# Substitutions in a minibinder against toxin CcdB

Target, toxin CcdB from Burkholderiales: MARFDVYSTPIADERRHTPFWLDVQANHLQPLTTRVILPLRRTSSRQQVTQRLNPEFEIEGTRVFADTANIATYPIALLRRPVASLKHERLAIDDALDFLFAGY

Starting binder: SDPDDKQEFARALLQLFFALAAKRGMPLTRENYRAFAAAFKESRKKGDFKDDEEFLKKQGLATPEVTALFKKYLQ

Backbone model:
């Protein structure tokens, strides 16, 4: 598992609106039993988001946005085989995290 | 460039926060991050630890990988 790996959301009740999870934890930090996750939600479920805080992507033909404000830590045991990688979108993802935590 | 250096520093500090928050069961909020960042800056200013390695040990984060990241970006 690596930073920017994308997983199918492991919580079935949530998949309708949140089909994927995005791993944003650095690979070289001390191994923990957890990863830091951004939910990737369907763009059809958004009402008011900013492009900077909530960057948009396409995963397996589904348009999603990063719900960055709902960043959370989850057990590694919930994560299965990744279905995609957003490593090529690193700048947008890192900018969203900068905006959330630093405020500018 | 200077903007890239500042971004790399901020991103390294954020990753240290992620590790600390996971270890302590802390929510990943702006408020908790800002408290971490302020405490880090204050502890360095006060000399509460003699080097960055001692700081990482006090936080329970002293692995070779974390120590190297800390020394590269946070000194």
């Amino acid at each position: 598992m690596a930073r920017f790996d994308v997983y199918s959301t492991p919580i079935a009740d949530e998949r309708r609106h949140t089909p994927f999870w995005l791993d944003v934890q650095a690979n070289h930090l001390q191994p923990l039993t957890t990863r830091v996750i951004l939910p990737l939600r369907r763009t059809s479920s958004r009402q008011q988001v900013t492009q900077r805080l909530n960057p948009e992507f396409e995963i397996e033909g589904t348009r999603v946005f990063a719900d960055t404000a709902n960043i959370a830590t989850y057990p590694i045991a919930l994560l299965r085989r990744p279905v995609a990688s957003l490593k090529h979108e690193r700048l947008a993802i890192d900018d969203a995290l900068d905006f959330l935590f630093a405020g500018y | 460039s200077d903007p890239d250096d500042k971004q790399e520093f901020a991103r390294a500090l954020l990753q240290l926060f992620f590790a600390l928050a996971a270890k302590r069961g802390m929510p990943l909020t702006r408020e908790n991050y800002r408290a971490f960042a302020a405490a880090f800056k204050e502890s360095r200013k006060k000399g509460d630890f003699k080097d960055d390695e001692e700081f990482l040990k006090k936080q329970g984060l002293a692995t070779p990988e974390v120590t190297a990241l800390f020394k590269k970006y946070l000194q």

All structures and outcomes were computed, with each effect drawn from comparing predicted interfaces rather than from measurement.

## Trial 1: glutamate in place of Asp5

The predicted binding outlook for glutamate at binder position 5 was neutral. Neither acidic side chain made steady contact with the target from this spot in helix 1. The starting design remained the parent sequence.

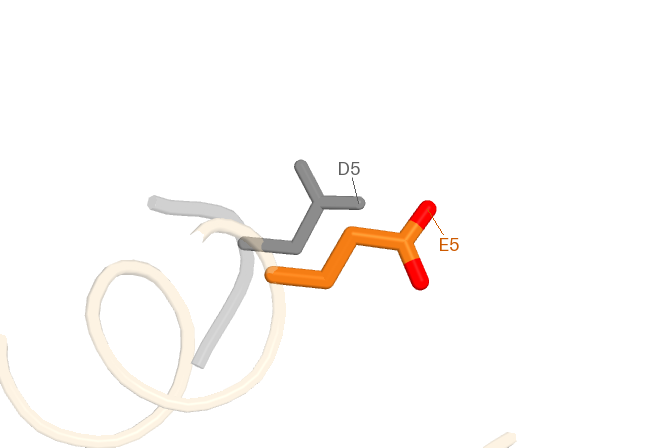
Glutamate in place of Asp5, with no target residue near enough to draw; close-ups show old side chains gray, new ones orange and target residues blue. Here and below, any dashes link polar atoms that lie close in one sampled model; the discussion ignores those that don't recur across predictions.

## Trial 2: phenylalanine in place of Leu28

Once phenylalanine was introduced, the binder was predicted to grip far more loosely than the parent sequence. Its loop residue Leu28 had nestled against target Val36, Ile71 and Ala72, whereas the variant could not be placed reliably. A rigid ring may have fitted this hydrophobic patch poorly. Leucine stayed.

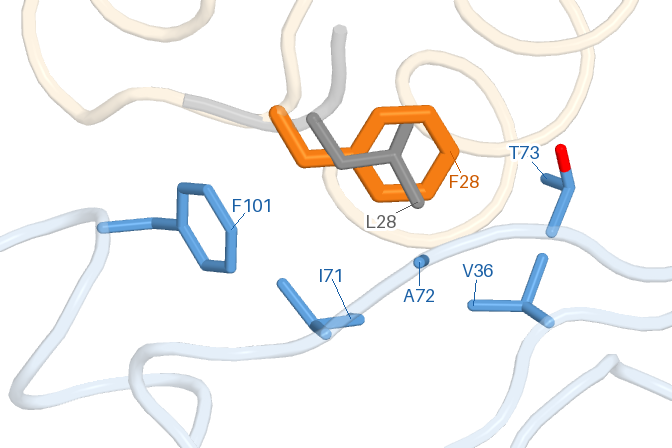
Phenylalanine in place of Leu28, with target Val36, Ile71 and Ala72.

## Trial 3: serine in place of Gln15

With serine in place, the binder underperformed the parent sequence in the prediction. From helix 1, Gln15 had hydrogen-bonded to the backbone of target Val24 and Ala26 and rested against Gln25 and Ala26. Serine, probably too short for those bonds, only grazed target Arg3 and Ala26. Although binder Leu28 gained contact with target Thr73, glutamine was kept.

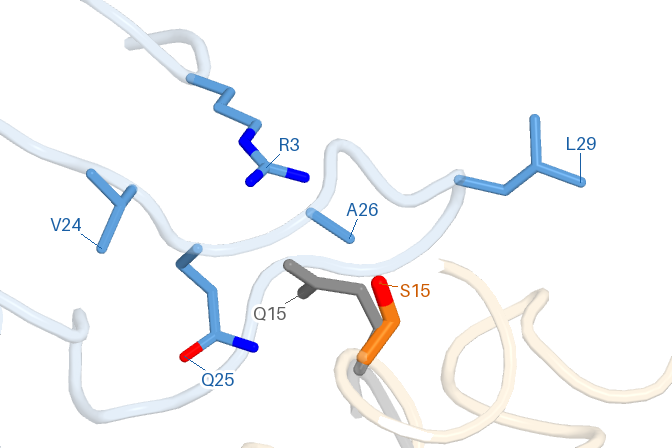
Serine in place of Gln15, with target Arg3, Val24, Gln25 and Ala26.

## Trial 4: leucine in place of Ala10, arginine of Leu14, valine of Arg30, phenylalanine of Tyr33

Binding was modelled for these four substitutions, which together helped. In helix 1, Leu14 had touched target Phe101. Arg14 kept that contact, reached Leu97 and formed a salt bridge with Asp98, despite lying near the target's positive Arg3. Arginine's long stem and charged tip plausibly suited this mixed surface. Position 10 made no steady contact either way.

In helix 2, Val30 lay against target Leu100, giving up Arg30's Phe101 contact and its hydrogen bonds to the backbone of Phe99 and Leu100. Phe33 met Phe101 as tyrosine had. Binder Arg11 lost its salt bridge to target Asp94, and binder Glu65 left target His28. No substitution could be credited alone, and all four entered the parent sequence.

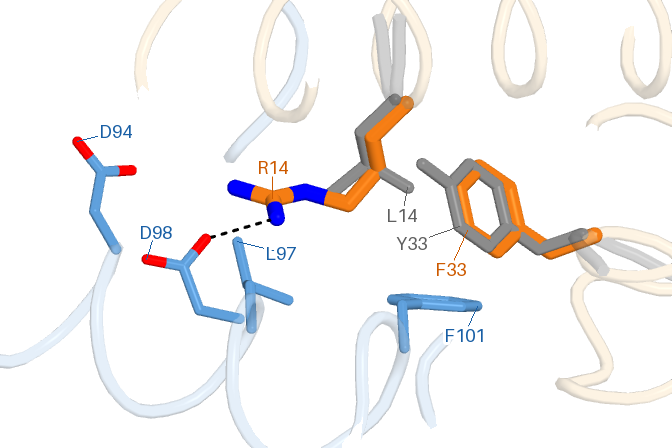
Arginine in place of Leu14 and phenylalanine in place of Tyr33, with target Asp94, Leu97, Asp98 and Phe101.

## Trial 5: valine in place of Phe33

Valine here was expected to lower affinity sharply. The binder's Phe33 had leaned on target Phe101, and without it no dependable binding arrangement emerged. Valine probably lacked the reach of an aromatic ring, and was dropped.

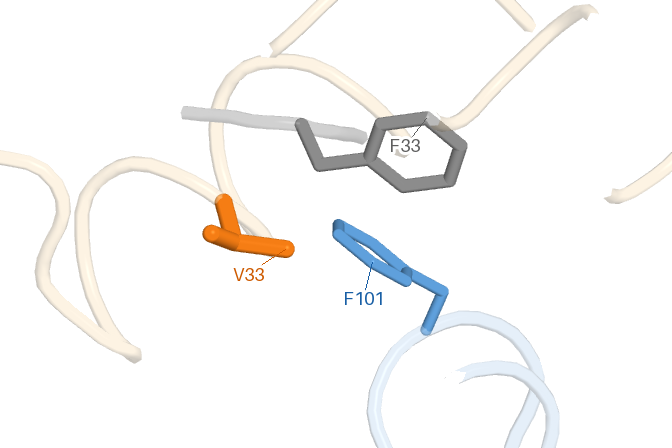
Valine in place of Phe33, with target Phe101.

## Trial 6: valine in place of Gln7, phenylalanine of Arg14, alanine of Gln15, threonine of Ala22

Introducing these helix 1 substitutions gave a steep predicted decline in binding. The variant's placement was uncertain. Binder Gln7 and Ala22 had only brushed the target, so losing the Arg14 salt bridge and Gln15 hydrogen bonds seemed likelier causes, though neither was isolated here. The set was discarded.

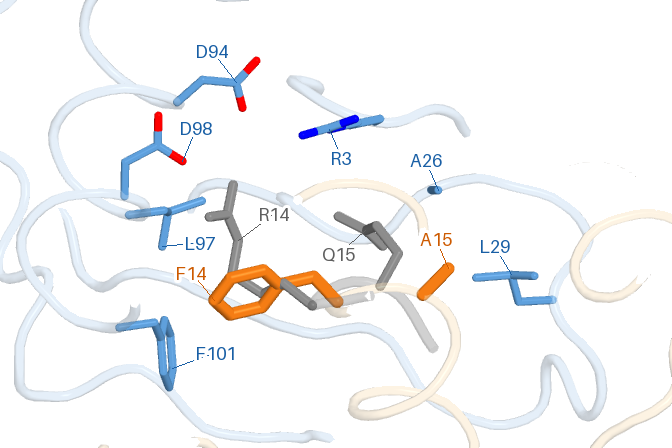
Phenylalanine in place of Arg14 and alanine in place of Gln15, overlaid on the earlier pose, with target Ala26, Asp98 and Phe101.

## Trial 7: methionine in place of Phe17, alanine of Leu28, isoleucine of Val30, leucine of Glu65

The predicted outlook for this set was strongly negative, with no reliable pose. Binder Phe17 had skimmed target Phe101, Val30 had touched Leu100, and Glu65 had lacked a steady partner. Shrinking binder Leu28 on its hydrophobic patch was a plausible cause, but this trial could not separate the four. None was kept.

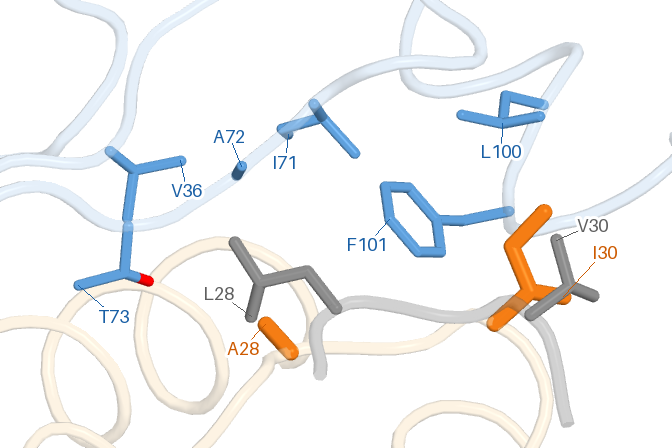
Alanine in place of Leu28 and isoleucine in place of Val30, overlaid on the earlier pose, with target Val36, Ile71 and Leu100.

## Trial 8: alanine in place of Leu28

Once alanine alone was introduced, the predicted grip was far looser than that of the parent sequence. The pose was again uncertain, so this substitution could have sufficed to explain the previous trial. A methyl group presumably could not cover target Val36, Ile71 and Ala72. Leucine stayed.

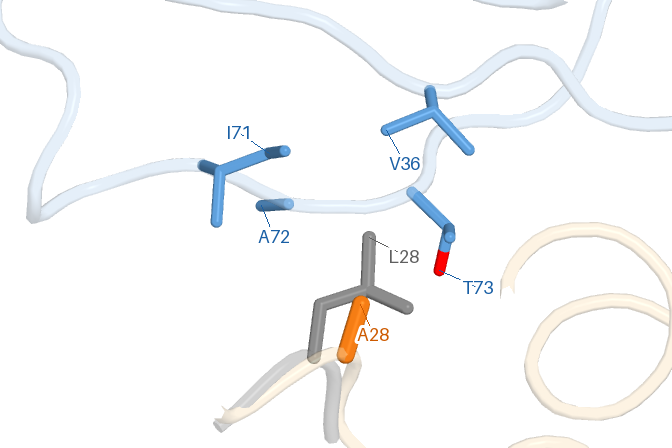
Alanine in place of Leu28, with target Val36, Ile71 and Ala72.

## Trial 9: tyrosine in place of Phe18

With tyrosine in place, the modelled binder outperformed the parent sequence. The helix 1 ring still lay against target Val36 and Ile71 but lost its contact with Phe101. No hydrogen bond appeared for the added hydroxyl, so the contacts did not explain the gain. Tyr18 joined the parent sequence.

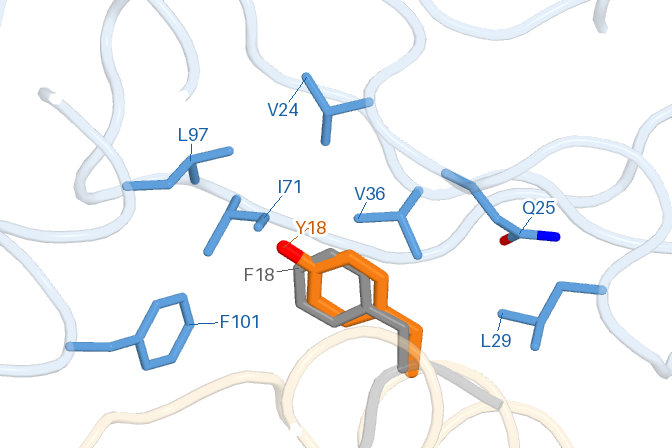
Tyrosine in place of Phe18, with target Val36, Ile71 and Phe101.

## Trial 10: tryptophan in place of Gln15, arginine of Ala19, leucine of Val30, valine of Leu61

Binding was modelled for this combination, which hurt it badly and left the pose unresolved. Binder Ala19 and Leu61 had both touched target Leu29, while Val30 had met Leu100 and Phe101. Tryptophan removed the Gln15 amide and, with Arg19, may have crowded the target loop. Individual effects were unknown, and none was kept.

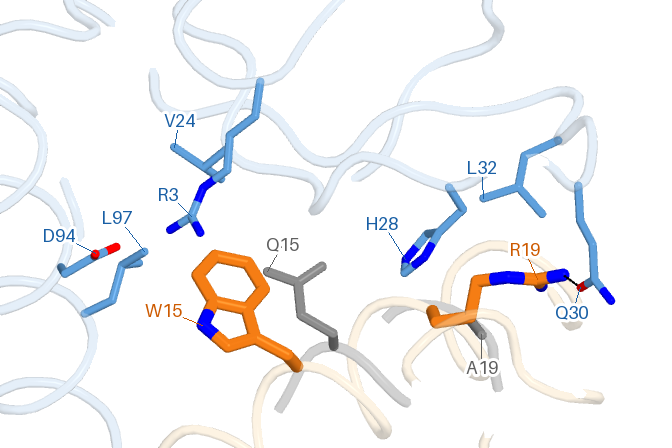
Tryptophan in place of Gln15 and arginine in place of Ala19, with target Val24, His28 and Gln30.

## Trial 11: arginine in place of Val30

Restoring arginine was expected to lower affinity. It regained hydrogen bonds to the backbone of target Phe99 and Leu100 and touched Phe101. Binder Arg14 gained a salt bridge to target Asp94, and Tyr18 reached target Gln25 and Phe101. However, binder Gln59 lost its backbone hydrogen bond to target Gln30, and binder Leu61 left target Leu29. These losses may have outweighed the gains. Valine stayed.

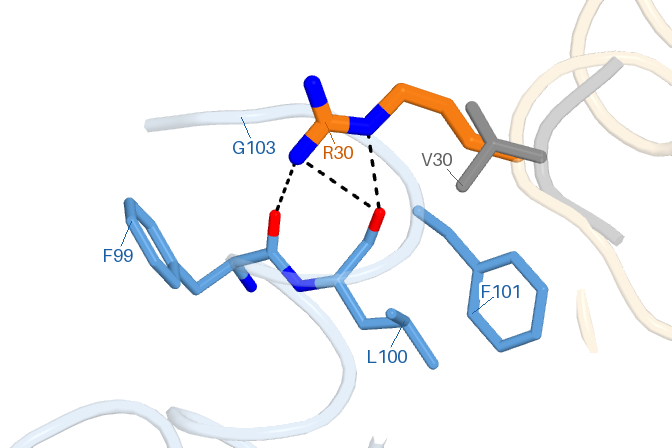
Arginine in place of Val30, with target Phe99, Leu100 and Phe101.

## Trial 12: leucine in place of Ala12, phenylalanine of Tyr18, arginine of Val30, lysine of Gln59

Introducing these four gave a large predicted decline in binding. Binder Phe18 and Arg30 recovered their original contacts, but each had already proved the less favored option. Position 12 had no steady partner either way. Lys59, in helix 3, lacked the bond to target Gln30, and binder Leu61 left target Leu29, losses also seen with Arg30 alone. Despite new contacts with target His28, Leu29 and Asp94, the set was discarded.

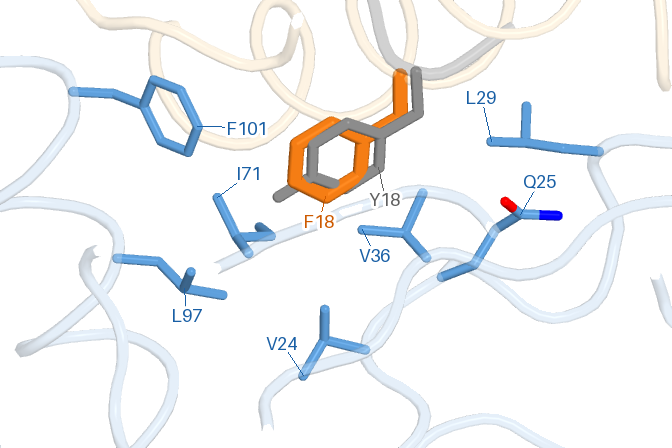
Phenylalanine in place of Tyr18, with target Val36, Ile71 and Phe101.

## Trial 13: methionine in place of Glu65

The predicted outlook for methionine was strongly negative. Neither side chain made steady target contact from binder helix 4, so the contacts offered no explanation. Glutamate stayed.

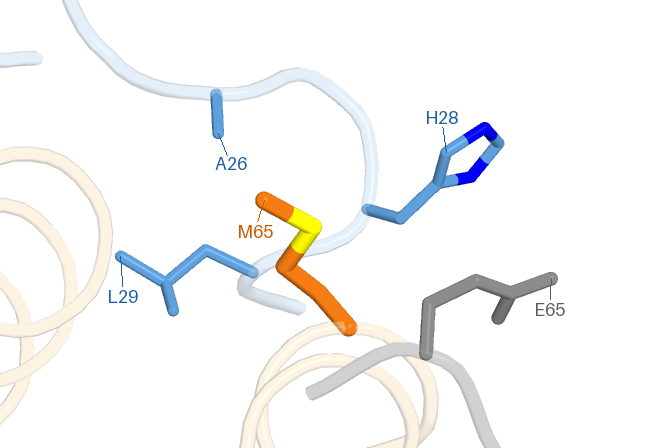
Methionine in place of Glu65, with the old binder overlaid on the new pose, near target Ala26, His28 and Leu29.

## Trial 14: glutamine in place of Arg34

Once glutamine was introduced, the binder was predicted to hold on far more loosely. Both side chains merely grazed target Phe101 from helix 2, but the distant backbone bond between binder Gln59 and target Gln30 disappeared. This suggested an indirect effect on the binder's seating. Arginine stayed.

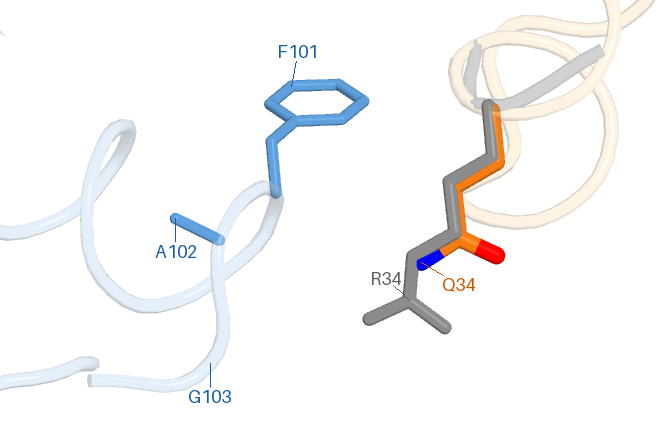
Glutamine in place of Arg34, with target Phe101, Ala102 and Gly103.

## Trial 15: lysine in place of Gln7, tyrosine of Phe33, histidine of Gln59, threonine of Leu61

With these in place, the modelled binder underperformed the parent sequence. Lys7 lost the hydrogen bond that Gln7 now made to target Asp98, and the smaller, polar Thr61 lost target Leu29. Tyr33 kept target Phe101, which binder Tyr18 also reached. His59 touched target Leu29 and Gln30 and bonded to the latter's backbone. The losses may have dominated, though none was isolated. The parent sequence stood.

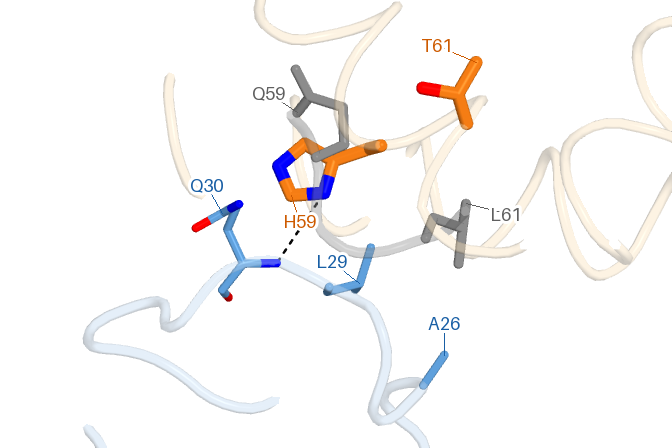
Histidine in place of Gln59 and threonine in place of Leu61, with target Ala26, Leu29 and Gln30.

## Trial 16: histidine in place of Lys72

Binding was modelled for histidine, which hurt it greatly. This helix 4 position had no steady target contact before or after. Yet binder Ala19 and Leu61 left target Leu29, which met binder Leu69 instead, and the Gln59 backbone bond vanished. The binder may have shifted against that target loop. Lysine stayed.

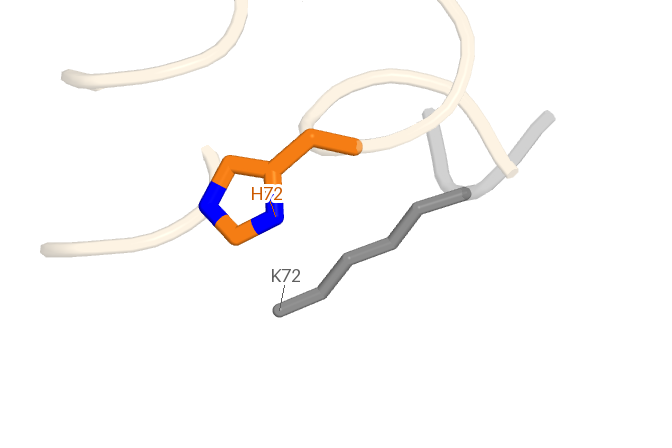
Histidine in place of Lys72, with the old binder overlaid on the new pose and no target residue near enough to draw.

## Trial 17: serine in place of Leu28

Serine was expected to lower affinity sharply, and it yielded no trustworthy pose. Small and polar, it was probably a poor partner for target Val36, Ile71 and Ala72. Leucine stayed.

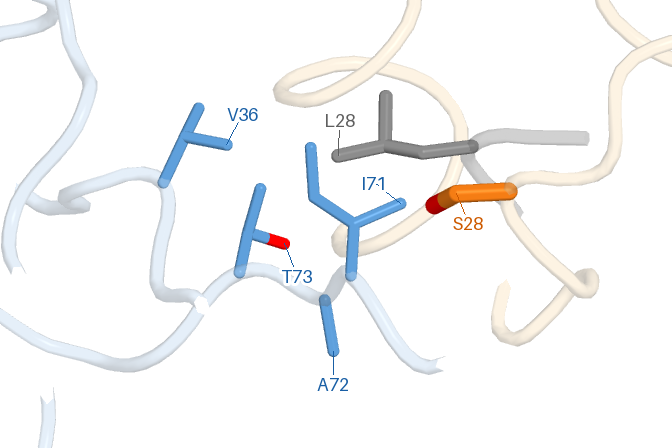
Serine in place of Leu28, with target Val36, Ile71 and Ala72.

## The final design and the target's preferences

The best design came from trial 9 and carried Leu10, Arg14, Tyr18, Val30 and Phe33. It was predicted to bind far better than the start, with a confidently modelled interface.

Final binder: SDPDDKQEFLRALRQLFYALAAKRGMPLTVENFRAFAAAFKESRKKGDFKDDEEFLKKQGLATPEVTALFKKYLQ

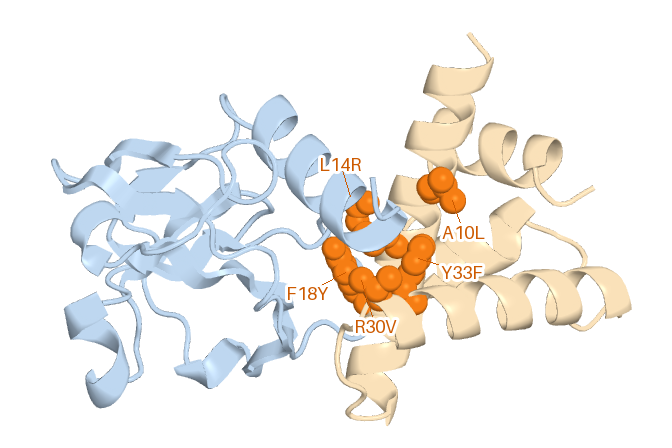
The final complex, with the target pale blue, the binder pale orange and side chains that differ from the start as orange spheres.

The predictions favored covering two hydrophobic areas. Target Val36, Ile71 and Ala72 called for leucine at binder position 28, with tyrosine preferred to phenylalanine beside it at 18. Target Leu100 and Phe101 suited compact valine at 30 and an aromatic ring at 33.

Among polar contacts, they favored Gln15 reaching the backbone of target Val24 and Ala26. The best design also met target Asp98 with Gln7, Arg11 and Arg14, and held the target's Leu29 and Gln30 with Ala19, Leu61 and the Gln59 backbone, although these positions were never varied alone.

The predictions argued against smaller or aromatic residues at binder position 28, short side chains at 15 or 33, and arginine at 30 despite its hydrogen bonds. They also favored leaving binder Arg34, Glu65 and Lys72 alone, since having little target contact did not make them safe to replace.